Substitutions in a minibinder against a LuxR family regulator

The target was a bacterial two-component transcriptional regulator of the LuxR family.

Target sequence: MPIKIVLVDDHALVRDGIKSLLEDETDLLVTGEASDGEEALEVVALLKPDLIIMDIRMPRLDGIAAVRALKSRGNNTPCLMLSMHDSEEYVLQSIKAGAHGYLLKDASRDEFLKAIHTIDGGERYFSGDLSHILLRQIIGNKGGGTTETTASPTPQVNVTRRQQEILKLIPAGYTNQEIADQLGLSRRTVETHRYKMMDALGVNNKADLIRKAKGMGLI

Starting binder sequence: SDERRKRLIMRLIRQMLRSLYRLYKKATGRDDDDDRRLFEEMERFVDRREDAEAFRRLMEEFERRLQDLPEPRREQLQELMEEIMEEYEKLMQ

Folding the sequences together gives this model.
């Protein structure tokens, strides 16, 4: 049940460094690598990962364009963007393209792990300094035109938005694969979210999960 | 186009094999010649596009070496081996 990750960066040393940062985590697997955005599209289509770690500056097709291309193809695999620089423009373009998070390449191991697990949990991960960037986007769009890429600055404590979407489908009897197809996720991402929800809510079976979720007003 | 796709799949399998062996060595603390020779044989099977059933038997031999690993790590590496096998079957199609 590990999170399957594709790493996309045009420098092999960067990819090796990230793999080294993650190697002690038994709930993570790097299953593929790509050296540019065009290759990333092919690798993601082939491997169907749970999460993509995507560098922005790459030859042929950059990371932001790659995220747009994935979205236009109906692929909703979460993307964590990496950059050498904390650029307001890159952050904003990443959000508009549909990315799920943004990190600097020099981020600590703990920050990488937190970002991966936050995004896998169905939340977005952008640093606290991004609050004014997000507010400017909202104000500039006059409320009603705000994109779905709005990020929450505060992490969800028990059940994330993505987990609630999955939870609403569970009483209908959909399989994990059917839920994944409806939400544009991999089957294993759905399985991971179900496991994490059950753990967070302190329940061990589907019936108790449904009962507790109804008691909390989540479904 | 078909051959380009197969070369991509081969590269991905080799990357996953190298990750598998690196994680295995870290988890076991071992660097013995028999393990290394088995890993090198798996790489040679990919390069030669050996039959998928023959590759599966080789992978099963490596999987037996995972028995002594702690459960979380053993399950993680078994999942990686399943990914490798899935891609190898695509290579042979």
């Amino acid at each position: 049940m590990p999170i399957k990750i594709v790493l996309v960066d045009d420098h092999a040393l960067v990819r090796d460094g990230i793999k080294s940062l993650l190697e002690d985590e038994t709930d993570l697997l790097v299953t593929g690598e790509a050296s540019d955005g065009e290759e990333a599209l092919e690798v993601v289509a082939l491997l169907k990962p749970d999460l993509i770690i995507m560098d922005i500056r790459m030859p042929r097709l950059d990371g932001i364009a790659a995220v747009r291309a994935l979205k236009s193809r109906g692929n909703n695999t979460p993307c964590l963007m990496l950059s050498m620089h904390d650029s307001e423009e890159y952050v904003l373009q990443s959000i508009k393209a549909g990315a799920h998070g943004y990190l600097l390449k020099d981020a600590s191991r703990d920050e990488f792990l937190k970002a991966i697990h936050t995004i896998d949990g169905g939340e977005r991960y952008f640093s606290g300094d991004l609050s004014h960037i997000l507010l400017r986007q909202i104000i500039g769009n006059k409320g009603g035109g705000t994109t779905e890429t709005t990020a929450s600055p505060t992490p969800q404590v028990n059940v994330t938005r993505r987990q609630q979407e999955i939870l609403k489908l569970i009483p209908a009897g959909y399989t994990n694969q059917e839920i994944a197809d409806q939400l544009g996720l991999s089957r294993r991402t759905v399985e991971t979210h179900r496991y994490k929800m059950m753990d967070a809510l302190g329940v061990n079976n589907k019936a108790d999960l449904i009962r507790k979720a109804k008691g909390m007003g989540l479904i | 186009s078909d051959e380009r796709r197969k070369r991509l799949i081969m590269r991905l399998i080799r990357q996953m094999l190298r990750s598998l062996y690196r994680l295995y060595k870290k988890a076991t603390g071992r660097d013995d010649d028999d393990d290394r020779r088995l890993f090198e044989e798996m790489e040679r099977f990919v390069d030669r596009r050996e039959d998928a059933e023959a590759f599966r038997r080789l992978m099963e031999e490596f999987e037996r070496r995972l028995q002594d690993l702690p459960e979380p790590r053993r399950e993680q590496l078994q999942e990686l081996m399943e990914e490798i096998m899935e891609e190898y079957e695509k290579l042979m199609q």

All structures and effects on binding were computed predictions, not measurements.

The first candidate carried Arg4→His in binder helix 1, where the arginine had formed a salt bridge with target Glu42. The result was a gain in predicted affinity, and this candidate became the incumbent, the design on which further substitutions were made. His4 hydrogen-bonded to the same glutamate. The shorter side chain may have suited the spacing, although the contacts alone did not explain the gain.

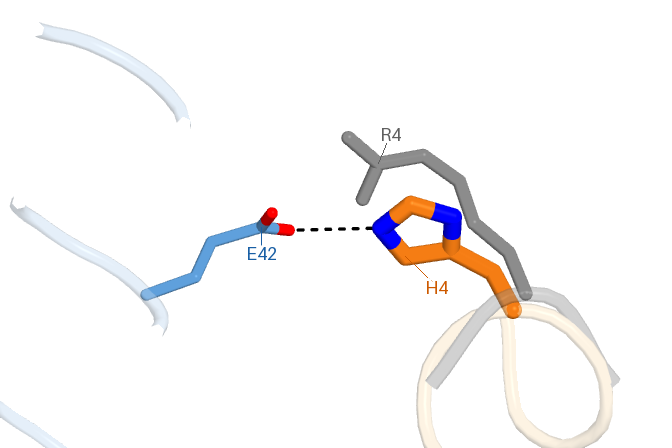
Arg4→His beside target Glu42, with the old side chain gray, the new one orange and target residues blue. These views use one predicted model apiece and draw its polar contacts as dashes; the text counts only contacts that most of the models share.

The next candidate combined Ile9→Met + Gln15→Glu + Met16→Ile + Leu80→Ile. The old residues had rested against target Leu46, Glu33, Thr31 and Leu29, respectively. The substitutions left the binder's modelled hold far looser than the incumbent's. No reliable bound arrangement emerged, and the loss could not be assigned to any single change.

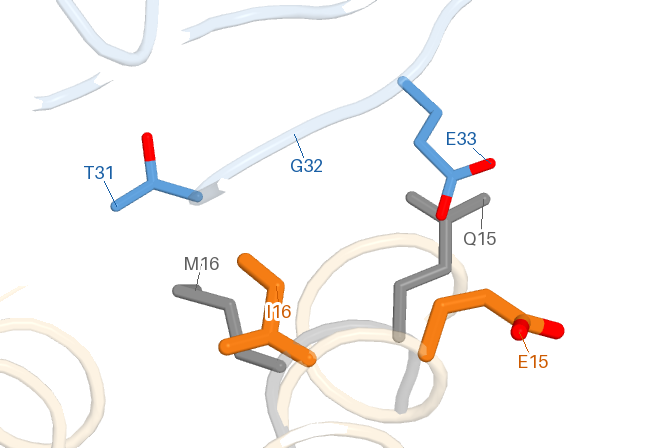
Gln15→Glu + Met16→Ile, overlaid on the earlier design's pose, with target Thr31, Gly32 and Glu33.

In Arg5→Met + Leu12→Met + Arg22→Asn + Leu80→Met, binder Arg5 had grazed target Leu46, and Arg22 had paired with target Glu23. Leu12 had lain against target Val43 and Leu47, and Leu80 against target Leu29. In the model, this candidate appeared much worse at binding. Its placement was uncertain. Losing a salt bridge or exchanging leucines for more flexible methionines could each have contributed.

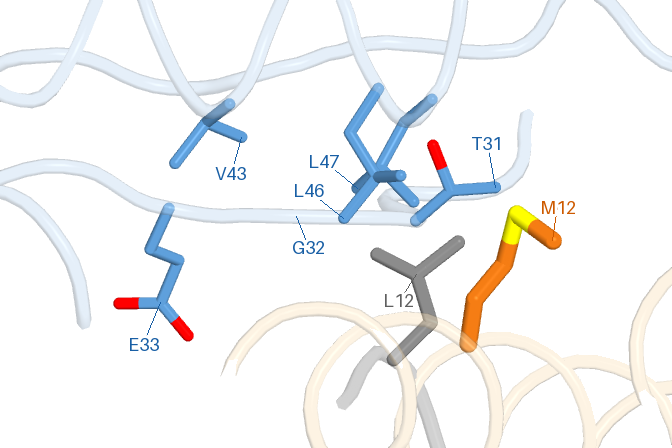
Leu12→Met with target Val43, Leu46 and Leu47.

Gln15→Glu + Pro72→Ser + Glu79→Val + Glu83→Val mainly altered binder helix 4. Gln15 had touched target Glu33, and Pro72 target Thr26. Both glutamates had formed salt bridges with target Lys4, and Glu79 had also met target Pro2 and Leu29. Predicted affinity rose, and all four substitutions joined His4 in the incumbent.

Val79 nestled against target Met1, Pro2 and Leu29, while Val83 only brushed target Lys4 and Leu47. Ser72 still met target Thr26, and binder Leu8 gained contact with target Val43. The added nonpolar packing may have outweighed both the lost salt bridges and the like charge that Glu15 brought near target Glu33, but none of the four was tested alone.

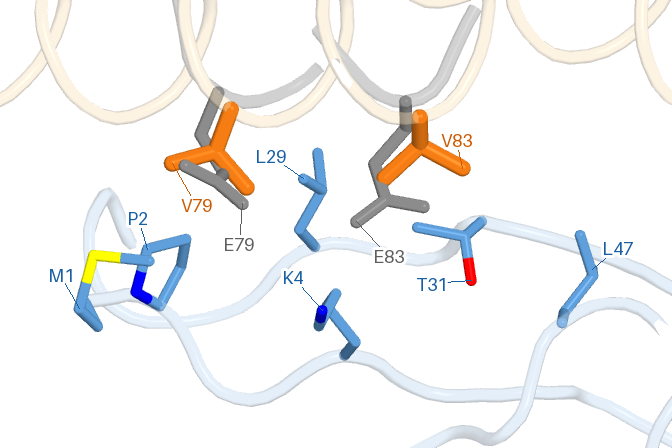
Glu79→Val + Glu83→Val with target Met1, Pro2, Lys4, Leu29 and Leu47.

Gln76→Asp changed a helix 4 residue that had hydrogen-bonded to the backbone of target Glu25 and Leu28 while lying against target Thr26 and Leu29. It left the predicted hold far looser, with no dependable pose. Aspartate is shorter than glutamine and lacks its amide donor, so it probably could not keep those bonds, and it brought negative charge to an acidic loop.

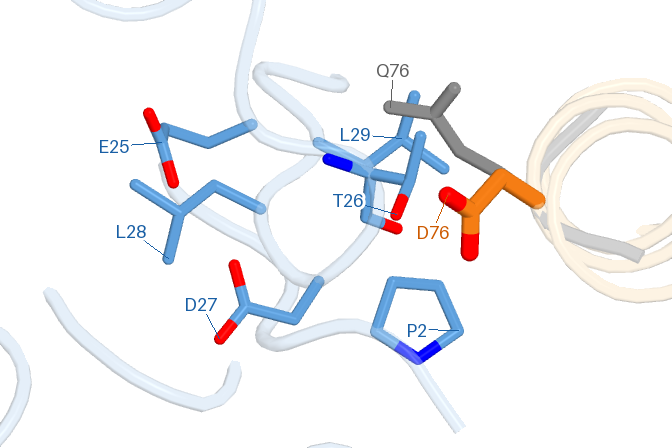
Gln76→Asp, overlaid on the earlier design's pose, with target Glu25, Thr26, Leu28 and Leu29.

Next came His4→Arg + Glu15→Gln + Met16→Ser + Arg73→His. His4 had bonded to target Glu42, Glu15 had sat near target Glu33, and Met16 had covered target Thr31. Arg73 had bonded to the backbone of target Glu23 and leaned on target Thr26. The modelled candidate appeared worse at binding.

Gln15 touched target Glu33 and Ser16 bonded to the backbone of target Thr31, but Arg4 found no stable partner, and His73 kept only the contact with target Thr26. The hydrogen bonds lost at binder positions 4 and 73 were plausible causes.

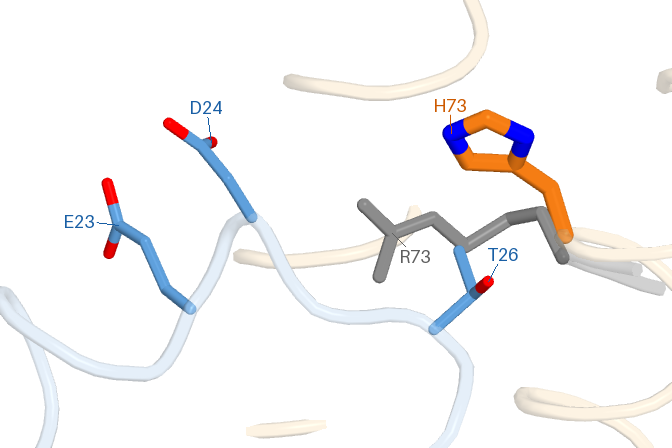
Arg73→His with target Glu23, Asp24 and Thr26.

Met16→Gly removed the helix 1 side chain that had covered target Thr31. Predicted affinity was about level, and the incumbent kept Met16. Gly16 made no lasting contact, while binder Val79 gained packing against target Lys4, and Val83 against target Thr31. Either the methionine contributed little or these contacts compensated.

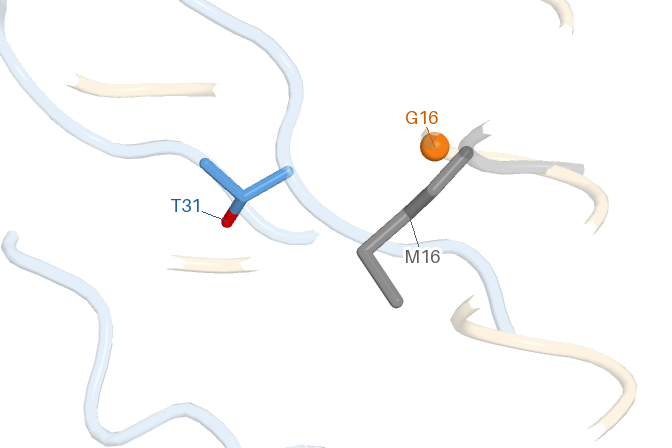
Met16→Gly with target Thr31.

Leu12→Glu replaced the helix 1 leucine seated against Val43 and Leu47 on a target helix. The computed hold became far looser, and the binder could not be placed reliably. Burying a carboxylate against nonpolar side chains would cost its hydration without supplying a partner, which probably explained the loss.

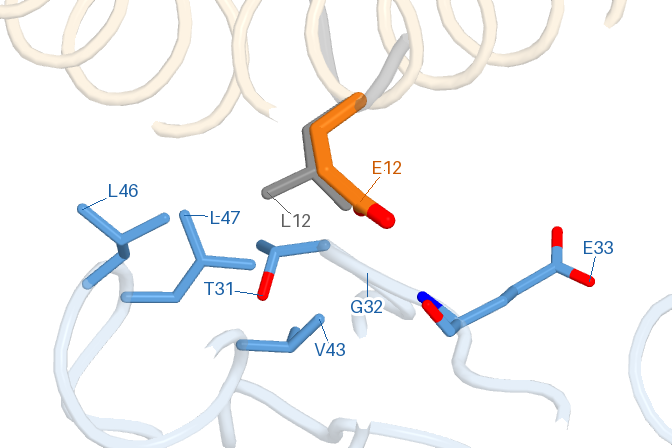
Leu12→Glu, overlaid on the earlier design's pose, with target Val43, Leu46 and Leu47.

Leu12→Ser + Met16→Ser + Glu87→Val + Lys90→Ile changed that leucine again, along with the methionine over target Thr31. Glu87 had touched target Leu47, and Lys90 had both touched target Leu46 and bonded to its backbone. In the model, the combination appeared to bind less well.

Ser12 only grazed target Leu46, and Ser16 bonded to the backbone of target Thr31. Val87 and Ile90 both met target Leu46, without the lysine's hydrogen bond. Losing that bond or the leucine's packing may have been responsible.

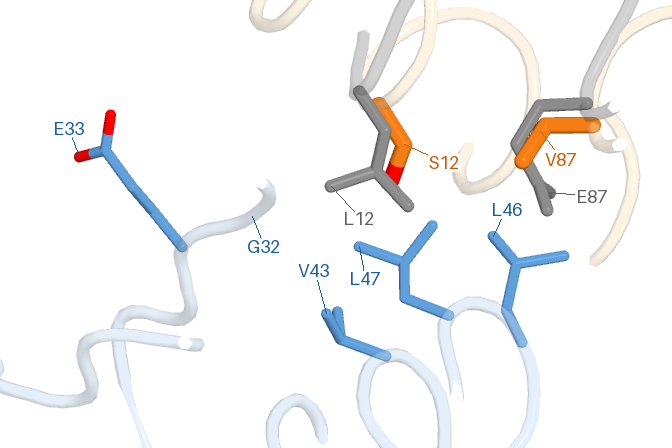
Leu12→Ser + Glu87→Val with target Val43, Leu46 and Leu47.

Val83→Tyr enlarged a helix 4 residue that had lightly touched target Lys4 and Leu47. The result was a large loss of predicted affinity. Tyr83 hydrogen-bonded to target Lys4 and packed against it and target Thr31, while binder Leu8 lost target Val43. The ring may have shifted the binder, but the contacts did not explain so large a loss.

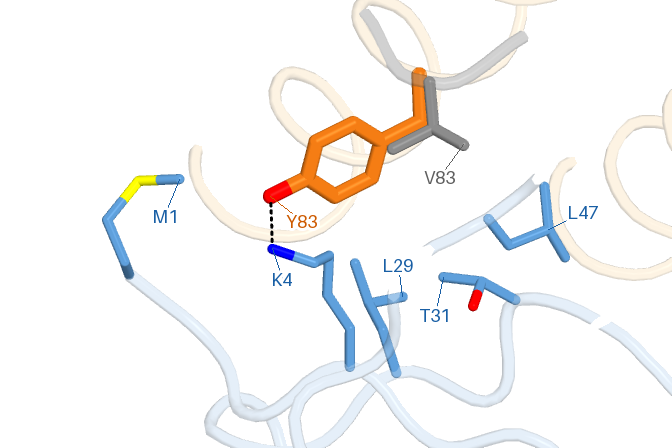
Val83→Tyr with target Lys4, Thr31 and Leu47.

In Glu15→Ser + Leu23→Met + Gln76→Glu + Leu80→Phe, binder Glu15 had neighboured target Glu33, and the leucines had touched target Glu23 and Leu29, respectively. Gln76 had bonded to the backbone of target Glu25 and Leu28. The predicted hold was much looser than the incumbent's, and no trustworthy pose was found. Glutamate kept glutamine's length but not its donor, a likely cost, though the bulkier Phe80 could also have interfered.

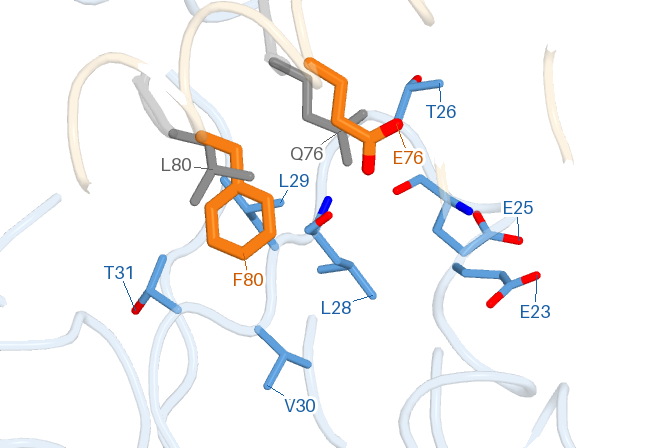
Gln76→Glu + Leu80→Phe with target Glu25, Thr26, Leu28 and Leu29.

Leu8→Phe + Leu12→Trp + Ser72→Tyr + Glu87→Met introduced three aromatic side chains. Together the leucines had covered target Glu42, Val43 and Leu47, while Ser72 had met target Thr26, and Glu87 target Leu47. This candidate appeared far worse at binding in the model. Its position was unresolved, so crowding by the larger residues remained only a possible explanation.

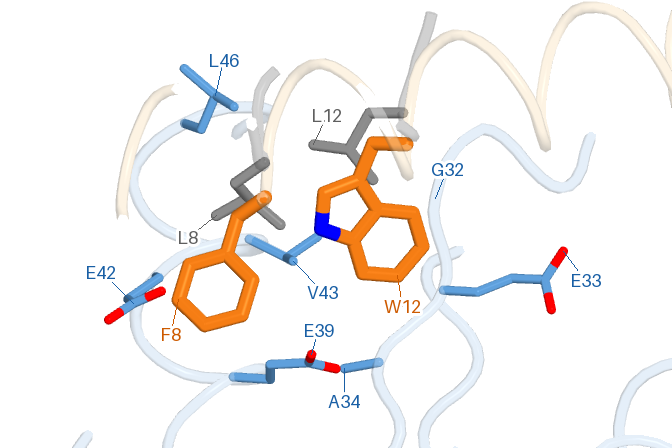
Leu12→Trp + Leu8→Phe with target Glu39, Glu42, Val43 and Leu46.

Arg73→Met replaced the helix 4 arginine that had reached the backbone of target Glu23 and rested on target Thr26. Predicted affinity fell. Met73 made no hydrogen bond and scarcely reached target Thr26, with which binder Ser72 also lost contact. As His73 had likewise lacked the backbone bond, a long donor probably helped secure this end of the helix.

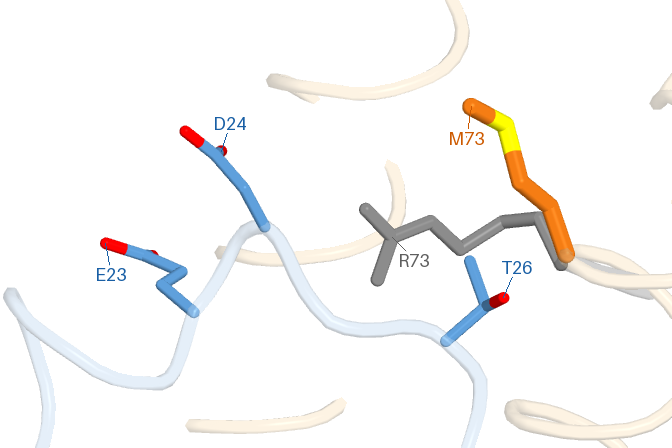
Arg73→Met with target Glu23, Asp24 and Thr26.

In Arg11→Asn + Lys26→Arg + Gln76→Met + Glu87→Val, binder Arg11 had formed a salt bridge with target Glu39, and Lys26 with target Glu23 and Asp24. Gln76 had bonded to the target backbone, and Glu87 had touched target Leu47. The substitutions left the computed hold far looser.

Arg26 preserved the salt bridges, but Asn11 had no steady partner, Val87 made only glancing contacts, and binder Leu12 lost target Leu47. Met76 still lay against target Thr26 and Leu29, without the hydrogen bonds. The polar contacts lost at binder positions 11 and 76 were likely contributors.

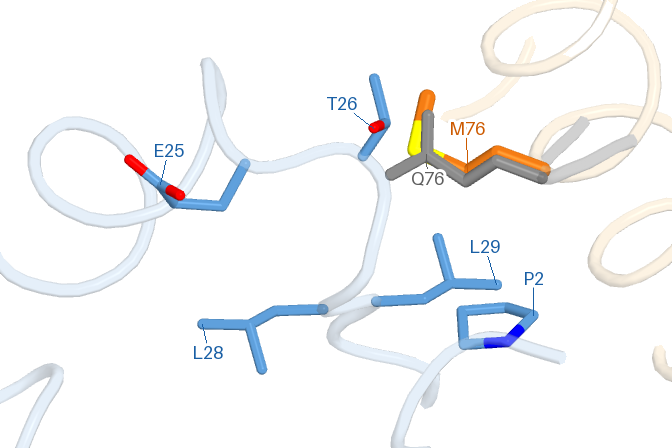
Gln76→Met with target Glu25, Thr26, Leu28 and Leu29.

Leu80→Asp changed the helix 4 leucine that had rested on Leu29 in a target strand. The modelled binder appeared much worse at binding and had no settled pose. A short, charged side chain was presumably a poor partner for the target's leucine.

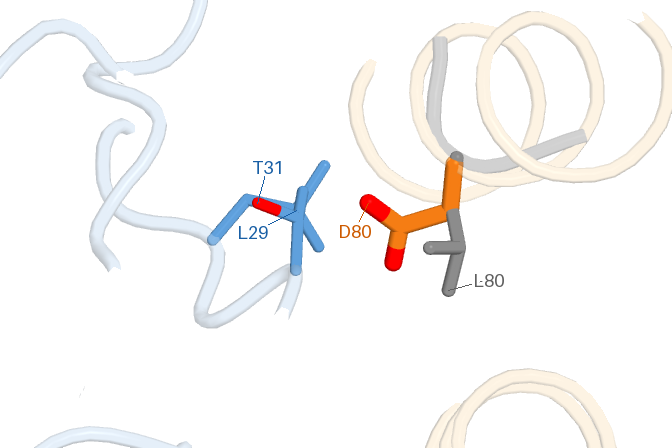
Leu80→Asp, overlaid on the earlier design's pose, with target Leu29 and Thr31.

Ile9→Thr altered the helix 1 residue lying against target Leu46. The result was a loss of predicted affinity. Thr9 only skimmed that leucine, suggesting that the smaller, more polar side chain offered too little nonpolar surface.

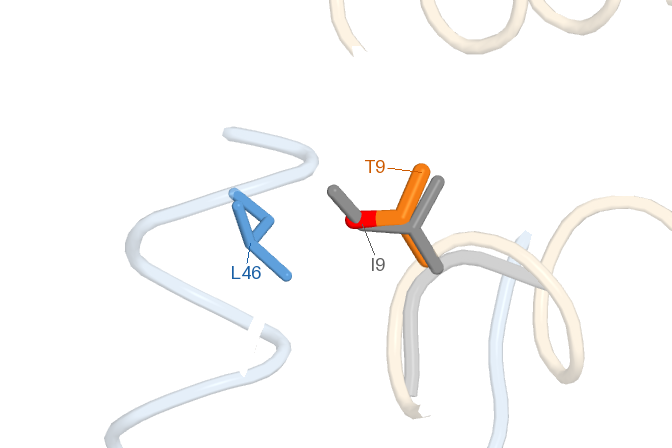
Ile9→Thr with target Leu46.

The best design overall was therefore the fourth candidate, carrying Arg4→His + Gln15→Glu + Pro72→Ser + Glu79→Val + Glu83→Val. It was predicted to bind far better than the starting design, with a confidently modelled interface.

Final binder sequence: SDEHRKRLIMRLIREMLRSLYRLYKKATGRDDDDDRRLFEEMERFVDRREDAEAFRRLMEEFERRLQDLPESRREQLQVLMEVIMEEYEKLMQ

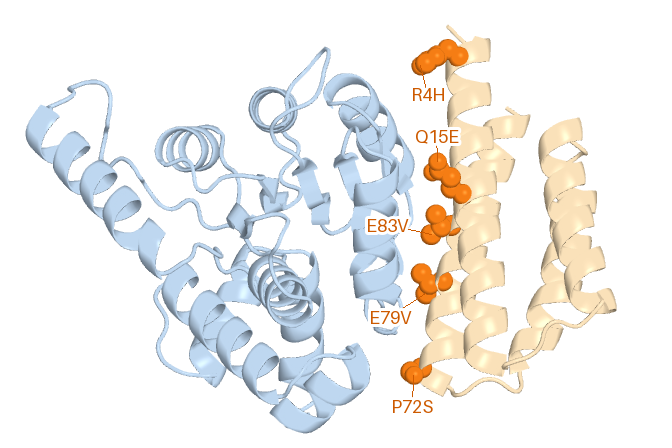
The final complex, with the target pale blue, the binder pale orange and side chains differing from the start as orange spheres.

The predictions favored an interface carried by binder helices 1 and 4. Single substitutions supported nonpolar side chains at Ile9 and Leu12, facing target Val43, Leu46 and Leu47, and at Leu80, facing target Leu29. They also supported the donors Arg73 and Gln76, which reached the backbone in and beside the target's acidic loop, and histidine over arginine at binder position 4. Valines at binder positions 79 and 83 were favored only as part of a group. Binder Arg11, Arg22 and Lys26 complemented acidic target residues but were never tested alone, while the Met16 side chain appeared dispensable.

The predictions disfavored acidic residues at binder positions 12, 76 and 80, threonine at 9, methionine at 73, and tyrosine at 83, even though that tyrosine added contacts.